# Mutating a minibinder against a YdhG-like domain-containing protein

The target was a YdhG-like domain-containing protein from the Terrabacteria group.

Target sequence: MATKSKNDSAAVEAYLATLPQNEQDALESLRRLIKETVPQVEERISYGTTVMFSLGHDLVGFVSQKKHLSFFTASPKLAAAMKDEITKTHKVSGATIHFTPDNPLPTPLVEKIIKARLSENKASRRLNNGLEA

Starting binder sequence: GPFSFFSDDDDEVDEEVAAMFLRDRLEDDDVEAIIKLLGSVRNRRLLLRILRVFDYSFRKKGYSSLSKRDRRRLYRELKRAIKKAQ

The predicted pose of the binder on its target:
């Protein structure tokens, strides 16, 4: 009755190992923070080469890109609501926050985003369940 | 039922995430990353949303820095992915 977990940490580790060392270090730090904030979170490679974190539903993610690293809030609404706070230190494009190994995302910002995403996912789940009753 | 669970309402969150990834990669002109994204998507509804993003992005002046050759390649790969999703 337990279904097989979609967690695939080996694939995440293999992806990170393909990156330059400074990016590996930055993304491992972010990965660790996400897993500490949500200890039951599952991680996998999805959407091509993106590391996605989920707890029932997609939560947040990250990927290395040509000119920067990207942190995906998975919610353009949330990113817009927090835009003034985020843009004090980082560029926002849609639901994505750009960062670099030399300008990492502040720990309180990441935690706030993750907690907001958990709340958004809970609200969405309650609506779906209530409509079927 | 099980088909309902497989194509659940949560597809909308995944669709927004996919559109977000696509927009970012288009801004960086990363054709190969976009093709990898297209190859990983099996949800037909999501692929049709991606088509609308391509149509918007390539018509809007100043947003489309990709060559005509690259844009044609992206449409070809998208059409191929849509056929596989059926």
């Amino acid at each position: 009755m337990a279904t097989k977990s979609k967690n695939d940490s080996a694939a995440v580790e293999a992806y990170l190992a393909t990156l330059p060392q400074n990016e590996q270090d930055a993304l491992e730090s972010l990965r660790r923070l996400i897993k500490e904030t949500v200890p039951q979170v599952e991680e996998r490679i999805s959407y091509g080469t993106t590391v996605m974190f989920s707890l029932g539903h997609d939560l947040v993610g990250f990927v290395s890109q040509k000119k920067h690293l990207s942190f995906f809030t998975a919610s353009p609404k949330l990113a817009a609501a927090m835009k003034d706070e985020i843009t004090k230190t980082h560029k926002v494009s849609g639901a994505t926050i750009h960062f670099t190994p030399d300008n990492p995302l502040p720990t309180p910002l990441v935690e706030k985003i993750i907690k907001a995403r958990l709340s958004e996912n809970k609200a969405s789940r309650r609506l779906n369940n209530g409509l079927e009753a | 039922g099980p088909f309902s669970f497989f194509s659940d309402d949560d597809d909308e969150v995944d669709e927004e995430v996919a559109a977000m990834f696509l927009r970012d990669r288009l801004e960086d002109d990363d054709v190969e990353a976009i093709i990898k994204l297209l190859g990983s998507v099996r949800n037909r509804r999501l692929l049709l949303r991606i088509l609308r993003v391509f149509d918007y992005s390539f018509r809007k002046k100043g947003y489309s820095s990709l060559s005509k050759r690259d844009r044609r390649r992206l449409y070809r790969e998208l059409k191929r992915a849509i056929k596989k999703a059926q």

All structures and binding outcomes described here were predicted by computation, and none was measured in an experiment.

## The binder's first helix

Trial 1 mutated the binder's glutamate 16 to proline, arginine 25 to lysine and aspartate 28 to tyrosine, all in helix 1. The starting design served as the parent, the best design so far, but had no reliable pose from which to read contacts. The variant ranked worse and also lacked a reliable pose. Proline may have disturbed the helix.

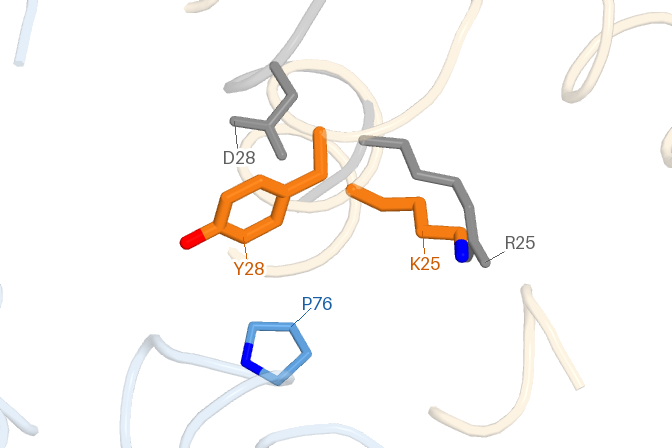
Binder aspartate 28 to tyrosine and arginine 25 to lysine, overlaid near target Pro76, with old side chains gray, new ones orange and target residues blue. Throughout, dashed lines are the polar contacts of just the one model drawn; the text goes by what most predictions agree on, which may be fewer bonds.

Trial 2 changed phenylalanine 21 to glutamate, arginine 25 to glutamate and glutamate 27 to asparagine, again with no known contacts. Binding was predicted to weaken, and the pose stayed uncertain. Trading an aromatic ring for a charge may have removed useful nonpolar surface.

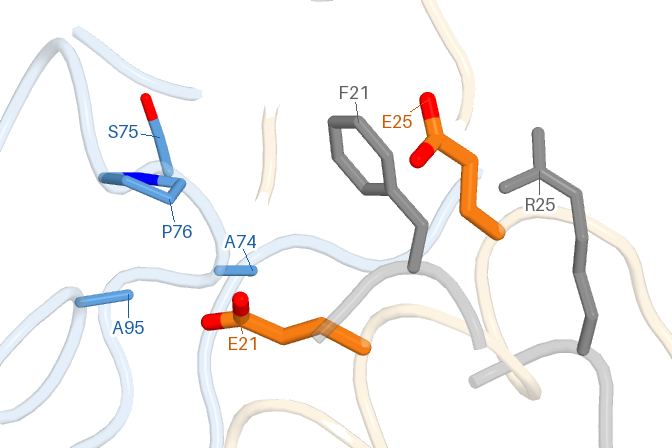
Binder phenylalanine 21 to glutamate and arginine 25 to glutamate, with target Ala74, Ser75, Pro76 and Ala95.

Trial 3 combined aspartate 14 to arginine, glutamate 16 to glutamine and phenylalanine 21 to isoleucine. It ranked worse, with no dependable contacts to explain why.

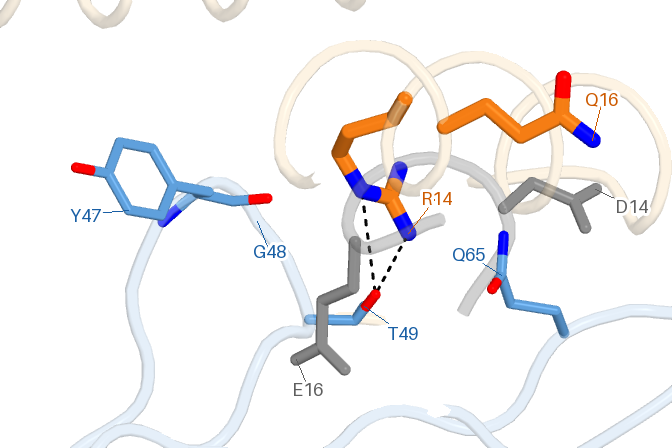
Binder aspartate 14 to arginine and glutamate 16 to glutamine, with target Tyr47, Gly48, Thr49 and Gln65.

In trial 4, the mutations were methionine 20 to asparagine, aspartate 24 to asparagine and glutamate 27 to lysine. They were predicted to weaken binding. No clear pose emerged, though asparagine's low helix propensity may have contributed.

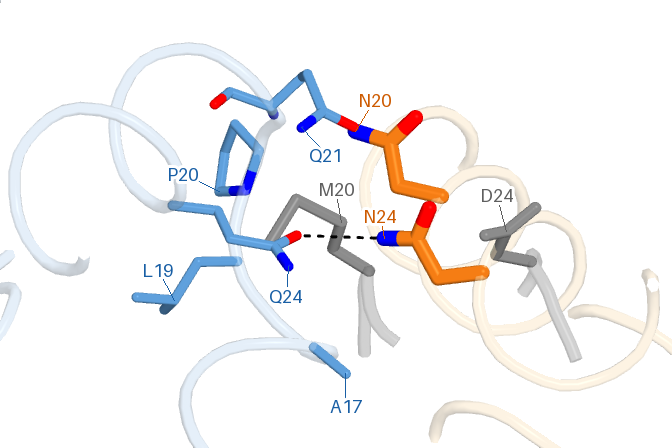
Binder aspartate 24 to asparagine and methionine 20 to asparagine, with target Leu19, Pro20, Gln21 and Gln24.

Trial 5 changed aspartate 10 to lysine and aspartate 14 to glutamate in helix 1, and aspartate 30 to glutamate in the following loop. The design ranked below the parent, and its placement remained unresolved.

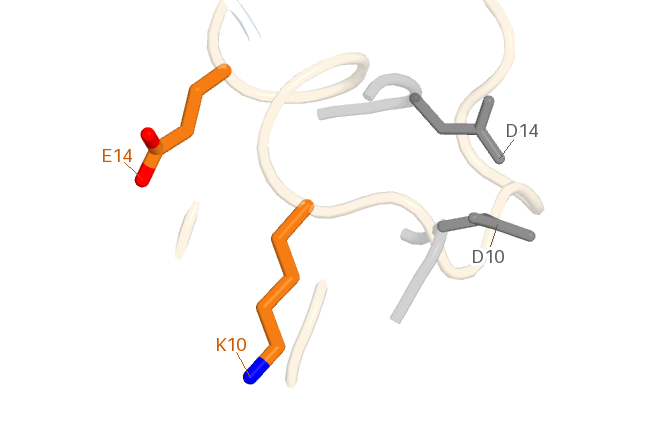
Binder aspartate 14 to glutamate and aspartate 10 to lysine, with no target residue near enough to draw.

Trial 6 reduced the acidity of helix 1 through aspartate 10 to glutamine, aspartate 14 to histidine and glutamate 27 to phenylalanine. Predicted binding weakened, and no trustworthy pose offered a reason.

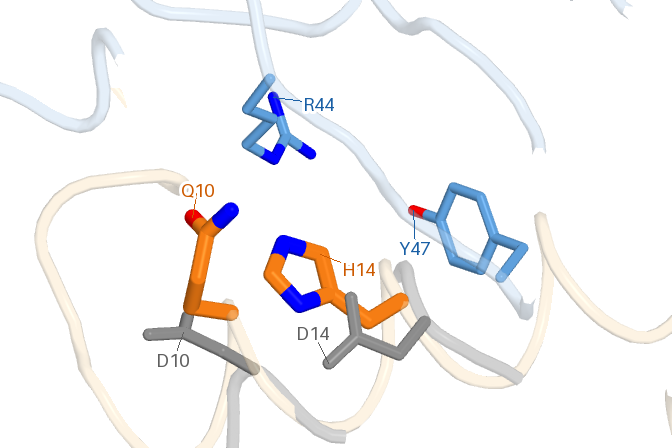
Binder aspartate 14 to histidine and aspartate 10 to glutamine, with target Arg44 and Tyr47.

Trial 7 joined aspartate 24 to histidine and arginine 25 to alanine with a helix 2 mutation, leucine 37 to isoleucine. This combination ranked worse and could not be placed with confidence.

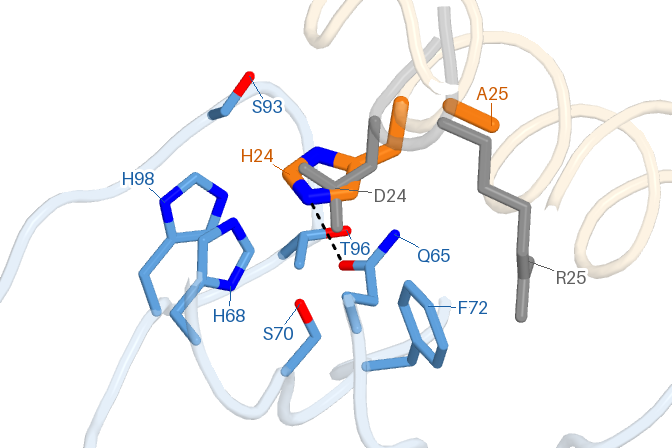
Binder aspartate 24 to histidine and arginine 25 to alanine, with target Gln65, Phe72, Thr96 and His98.

Trial 8 introduced phenylalanine 21 to threonine, aspartate 24 to phenylalanine and glutamate 27 to arginine, moving an aromatic ring one turn along the helix. Weaker binding was predicted, still without a defined interface.

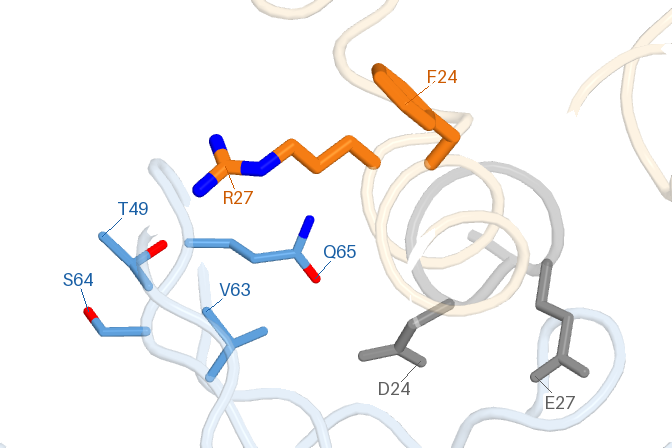
Binder aspartate 24 to phenylalanine and glutamate 27 to arginine, with target Thr49, Val63, Ser64 and Gln65.

Trial 9 comprised aspartate 10 to tyrosine, alanine 18 to valine and arginine 23 to threonine. It ranked worse. The pose was unreliable, but β-branched valine and threonine may have suited the helix less than the residues they replaced.

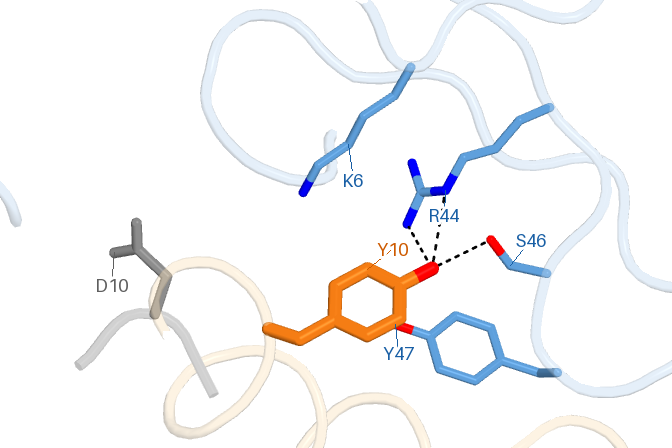
Binder aspartate 10 to tyrosine, with target Lys6, Arg44, Ser46 and Tyr47.

Trial 10 mutated aspartate 14 to serine, valine 17 to asparagine and phenylalanine 21 to tyrosine. The set was predicted to weaken binding and gave no settled pose. Added polarity at positions 17 and 21, neighbours on one helical face, was a possible cause.

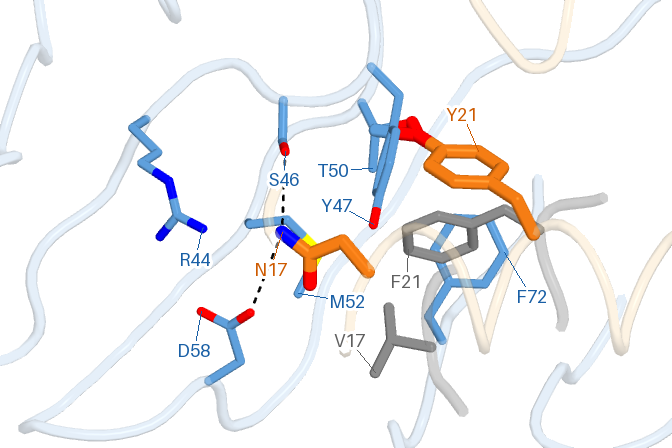
Binder phenylalanine 21 to tyrosine and valine 17 to asparagine, with target Tyr47, Thr50, Met52 and Phe72.

Trial 11 changed aspartate 9 to glutamate, aspartate 14 to glutamine and glutamate 16 to arginine. The variant ranked worse, for reasons its uncertain placement left open.

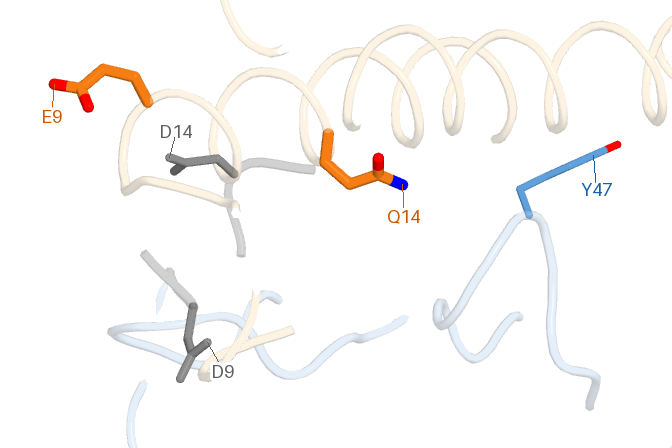
Binder aspartate 14 to glutamine and aspartate 9 to glutamate, with target Tyr47.

Trial 12 combined aspartate 8 to serine, valine 13 to glutamate and phenylalanine 21 to isoleucine, at positions with no assignable contacts. It ranked better and became the parent. The binder now had a credible pose, in which Ile21 lay against target Tyr47, Thr50 and Phe72, Glu13 formed a salt bridge with target Arg117, and Ser8 had no consistent partner. Nonpolar packing and charge pairing may both have helped. However, Ile21 had also appeared in trial 3, so it did not guarantee improvement.

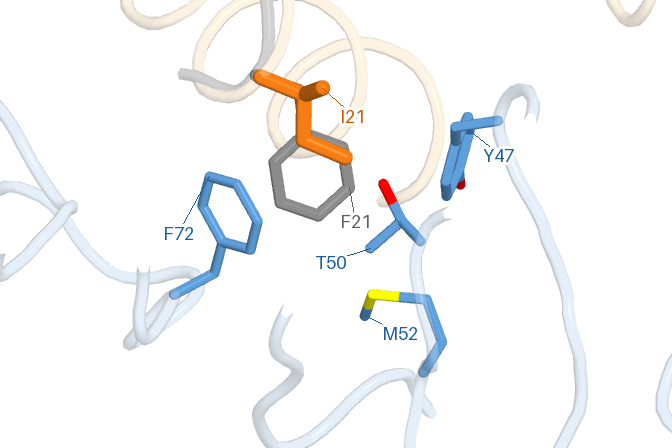
Binder phenylalanine 21 to isoleucine, with target Tyr47, Thr50, Met52 and Phe72.

Trial 13 changed isoleucine 21 to leucine, aspartate 24 to leucine and aspartate 28 to tyrosine. Alongside the packing of Ile21, the parent's Asp24 had hydrogen-bonded to target Gln65, Ser70 and His98 and rested on Thr96, while its Asp28 had hydrogen-bonded to target His68. The variant ranked far worse and lost the defined pose. Removing carboxylates from a polar patch was a plausible cause, although the altered shape at position 21 could also have mattered.

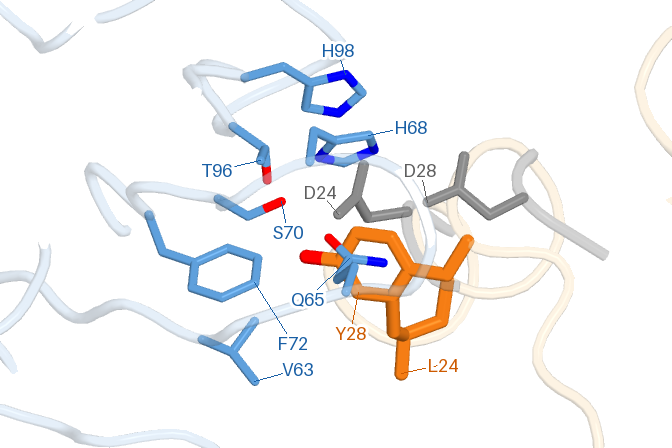
Binder aspartate 24 to leucine and aspartate 28 to tyrosine, overlaid on the parent's pose with target Gln65, His68, Ser70 and His98.

## The neighbouring helices and loops

Trial 14 introduced phenylalanine 5 to leucine in the N-terminal loop, valine 17 to isoleucine in helix 1 and leucine 37 to methionine in helix 2. Phe5 had only grazed target Arg125 and Asn129, whereas the other two had leaned on target Tyr47. The mutations were predicted to strengthen binding greatly and were carried forward.

In the shifted pose, binder Ile17 and Met37 both retained target Tyr47, and Ile17 also reached target Phe72 and Ala74. Binder Leu5 made no lasting contact. Elsewhere, binder Asp24 gained a hydrogen bond to target Thr96, while binder Met20 and Ile21 left target Ala95 and Thr50, respectively. The larger isoleucine may have filled the space by the aromatic rings better, though its effect was not isolated.

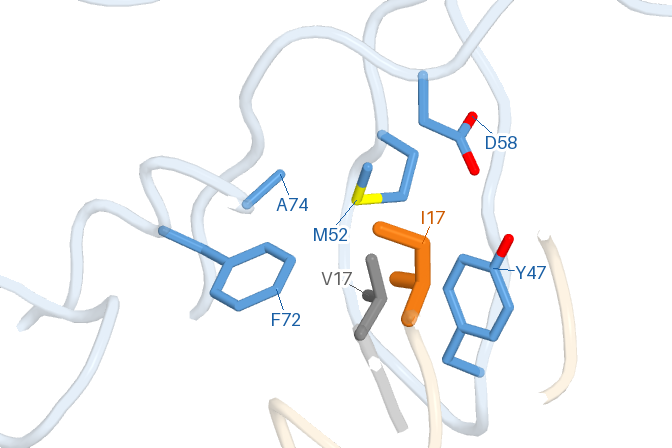
Binder valine 17 to isoleucine, with target Tyr47, Met52, Asp58, Phe72 and Ala74.

Trial 15 mutated aspartate 30 to methionine in the loop, alanine 33 to phenylalanine in helix 2 and serine 57 to alanine in helix 3. Only Asp30 had engaged the target, through a hydrogen bond to Gln65. The design ranked far worse. None of the new side chains held a contact, and the pose moved. Binder Glu13, which in the parent had met target His57, switched to target Ser46 and Tyr47, and binder Asp14 lost its hydrogen bond to that tyrosine. Losing the loop's polar anchor may have let the helix slip.

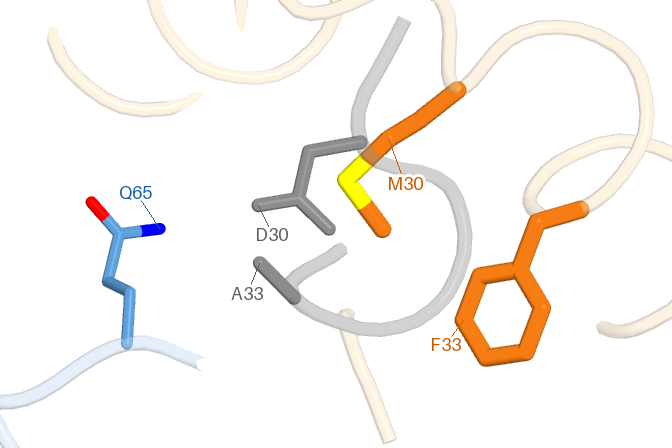
Binder aspartate 30 to methionine and alanine 33 to phenylalanine, with target Gln65.

Trial 16 changed arginine 49 to lysine in helix 3, serine 65 to phenylalanine in a loop and arginine 71 to lysine in helix 4. None had touched the target consistently. Predicted binding weakened sharply. The replacements also lacked stable contacts, but binder Arg25 and Lys36 lost their packing against target Gln65 and Thr49, respectively. Binder Asp10 gained a hydrogen bond to target His57, and binder Met20 regained target Ala95. These indirect changes did not clearly explain so large a loss.

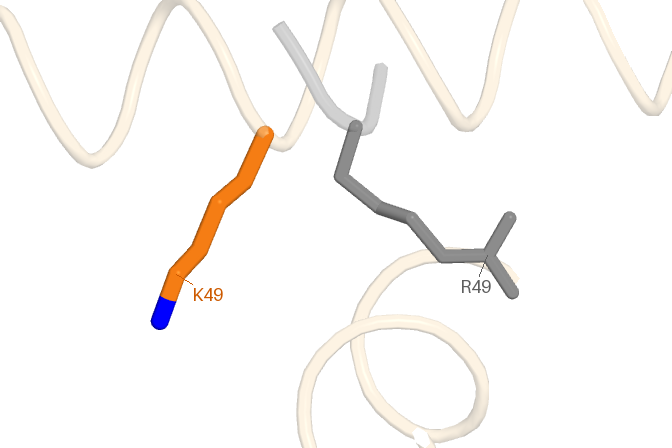
Binder arginine 49 to lysine, with no target residue near enough to draw.

## The surface around target Lys4 and Tyr47

Trial 17 combined phenylalanine 3 to tyrosine, aspartate 14 to serine and serine 40 to leucine. Phe3, in the N-terminal loop, had no regular partner, and Ser40, in helix 2, had merely brushed target Gly48. Binder Asp14 had formed a salt bridge with target Lys4 and a hydrogen bond with Tyr47, but sat near the target's like-charged Asp58. The variant ranked better and replaced the parent.

Binder Ser14 hydrogen-bonded to target Lys4 and Tyr47 and packed against the latter. Binder Leu40 settled on target Gly48, while Tyr3 in the binder's loop remained unengaged. The pose shifted, bringing binder Val41 and Leu46 onto target Tyr47. Relief of charge repulsion and fuller nonpolar packing were both plausible contributors, although Ser14 had not been enough among the different mutations of trial 10.

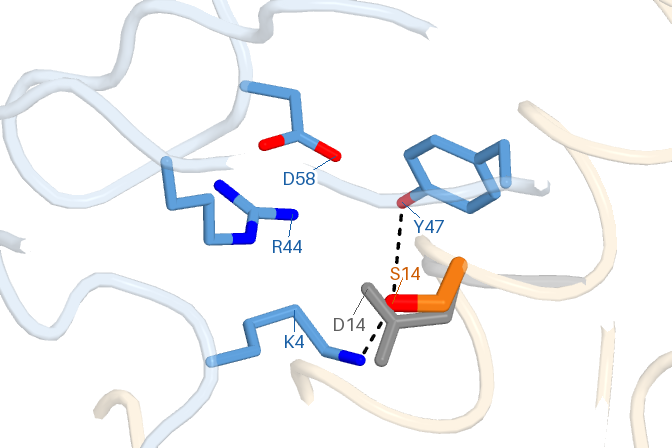
Binder aspartate 14 to serine, with target Lys4, Arg44, Tyr47 and Asp58.

Trial 18 mutated aspartate 10 to phenylalanine, serine 14 to aspartate and aspartate 24 to threonine. Asp10 had no persistent contact, and Ser14 had linked target Lys4 and Tyr47. Binder Asp24 had lain against target Gly94 and Thr96, hydrogen-bonding to Thr96 and to the backbone of Ala95 and Thr96. Binding was predicted to weaken greatly.

In a changed pose, binder Phe10 met target Tyr47, and binder Asp14 made a backbone hydrogen bond with that tyrosine but again approached target Asp58. Binder Thr24 made only a backbone hydrogen bond with target Gln65. Binder Glu27 lost target Ser93 and Gly94, and binder Arg25 exchanged target Gln65 for Thr49. Renewed repulsion and the lost polar network probably outweighed the added packing, which included binder Met20 on target Ala95 and binder Ile21 on target Thr50.

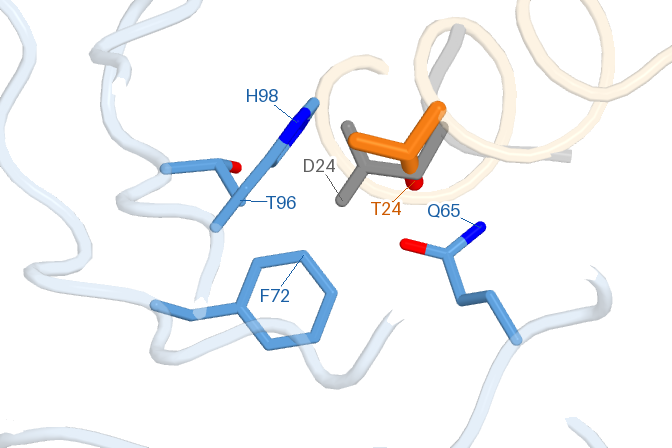
Binder aspartate 24 to threonine, with target Gln65, Phe72, Thr96 and His98.

## The interface as a whole

The best design came from trial 17 and carried the mutations of trials 12, 14 and 17. It ranked far better than the start and had a confidently predicted interface.

Final binder sequence: GPYSLFSSDDDEESEEIAAMILRDRLEDDDVEAIIKMLGLVRNRRLLLRILRVFDYSFRKKGYSSLSKRDRRRLYRELKRAIKKAQ

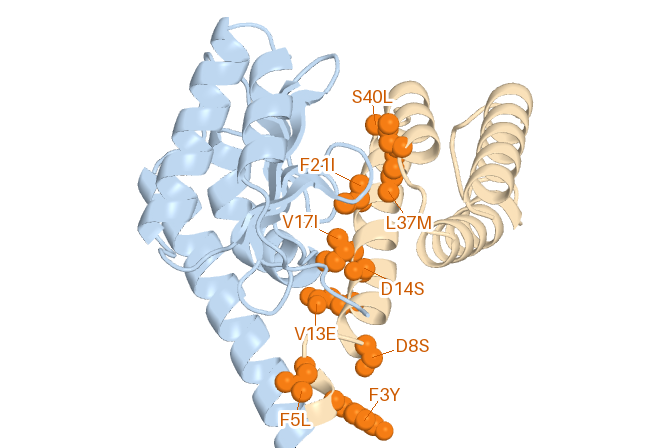
The final complex, with the target pale blue, the binder pale orange and side chains that differ from the start as orange spheres.

The predictions favored a nonpolar binder surface against target Tyr47 and Phe72. Binder Ile17 and Ile21 touched both rings, and Met20 covered target Phe72, Ala74 and Pro76. The binder's Ala18, Met37, Val41 and Leu46 surrounded the tyrosine, with its Leu40 on the adjacent target Gly48.

Polar side chains were favored on either side of this patch. At one end, binder Asp11 paired with target Lys4, binder Glu13 hydrogen-bonded to target His57, and a small, neutral serine served at position 14. At the other, the binder's acidic Asp24, Glu27 and Asp28 engaged the target segment from Ser93 to His98, while its Asp30 held target Gln65.

Because every trial changed several residues, these preferences remained inferences. Within that limit, the predictions argued against polar residues at binder positions 17 and 21, a negative charge at position 14 beside target Asp58, and replacing the binder's aspartates at 24, 28 and 30. They also cautioned against assuming that positions away from the interface could be changed freely.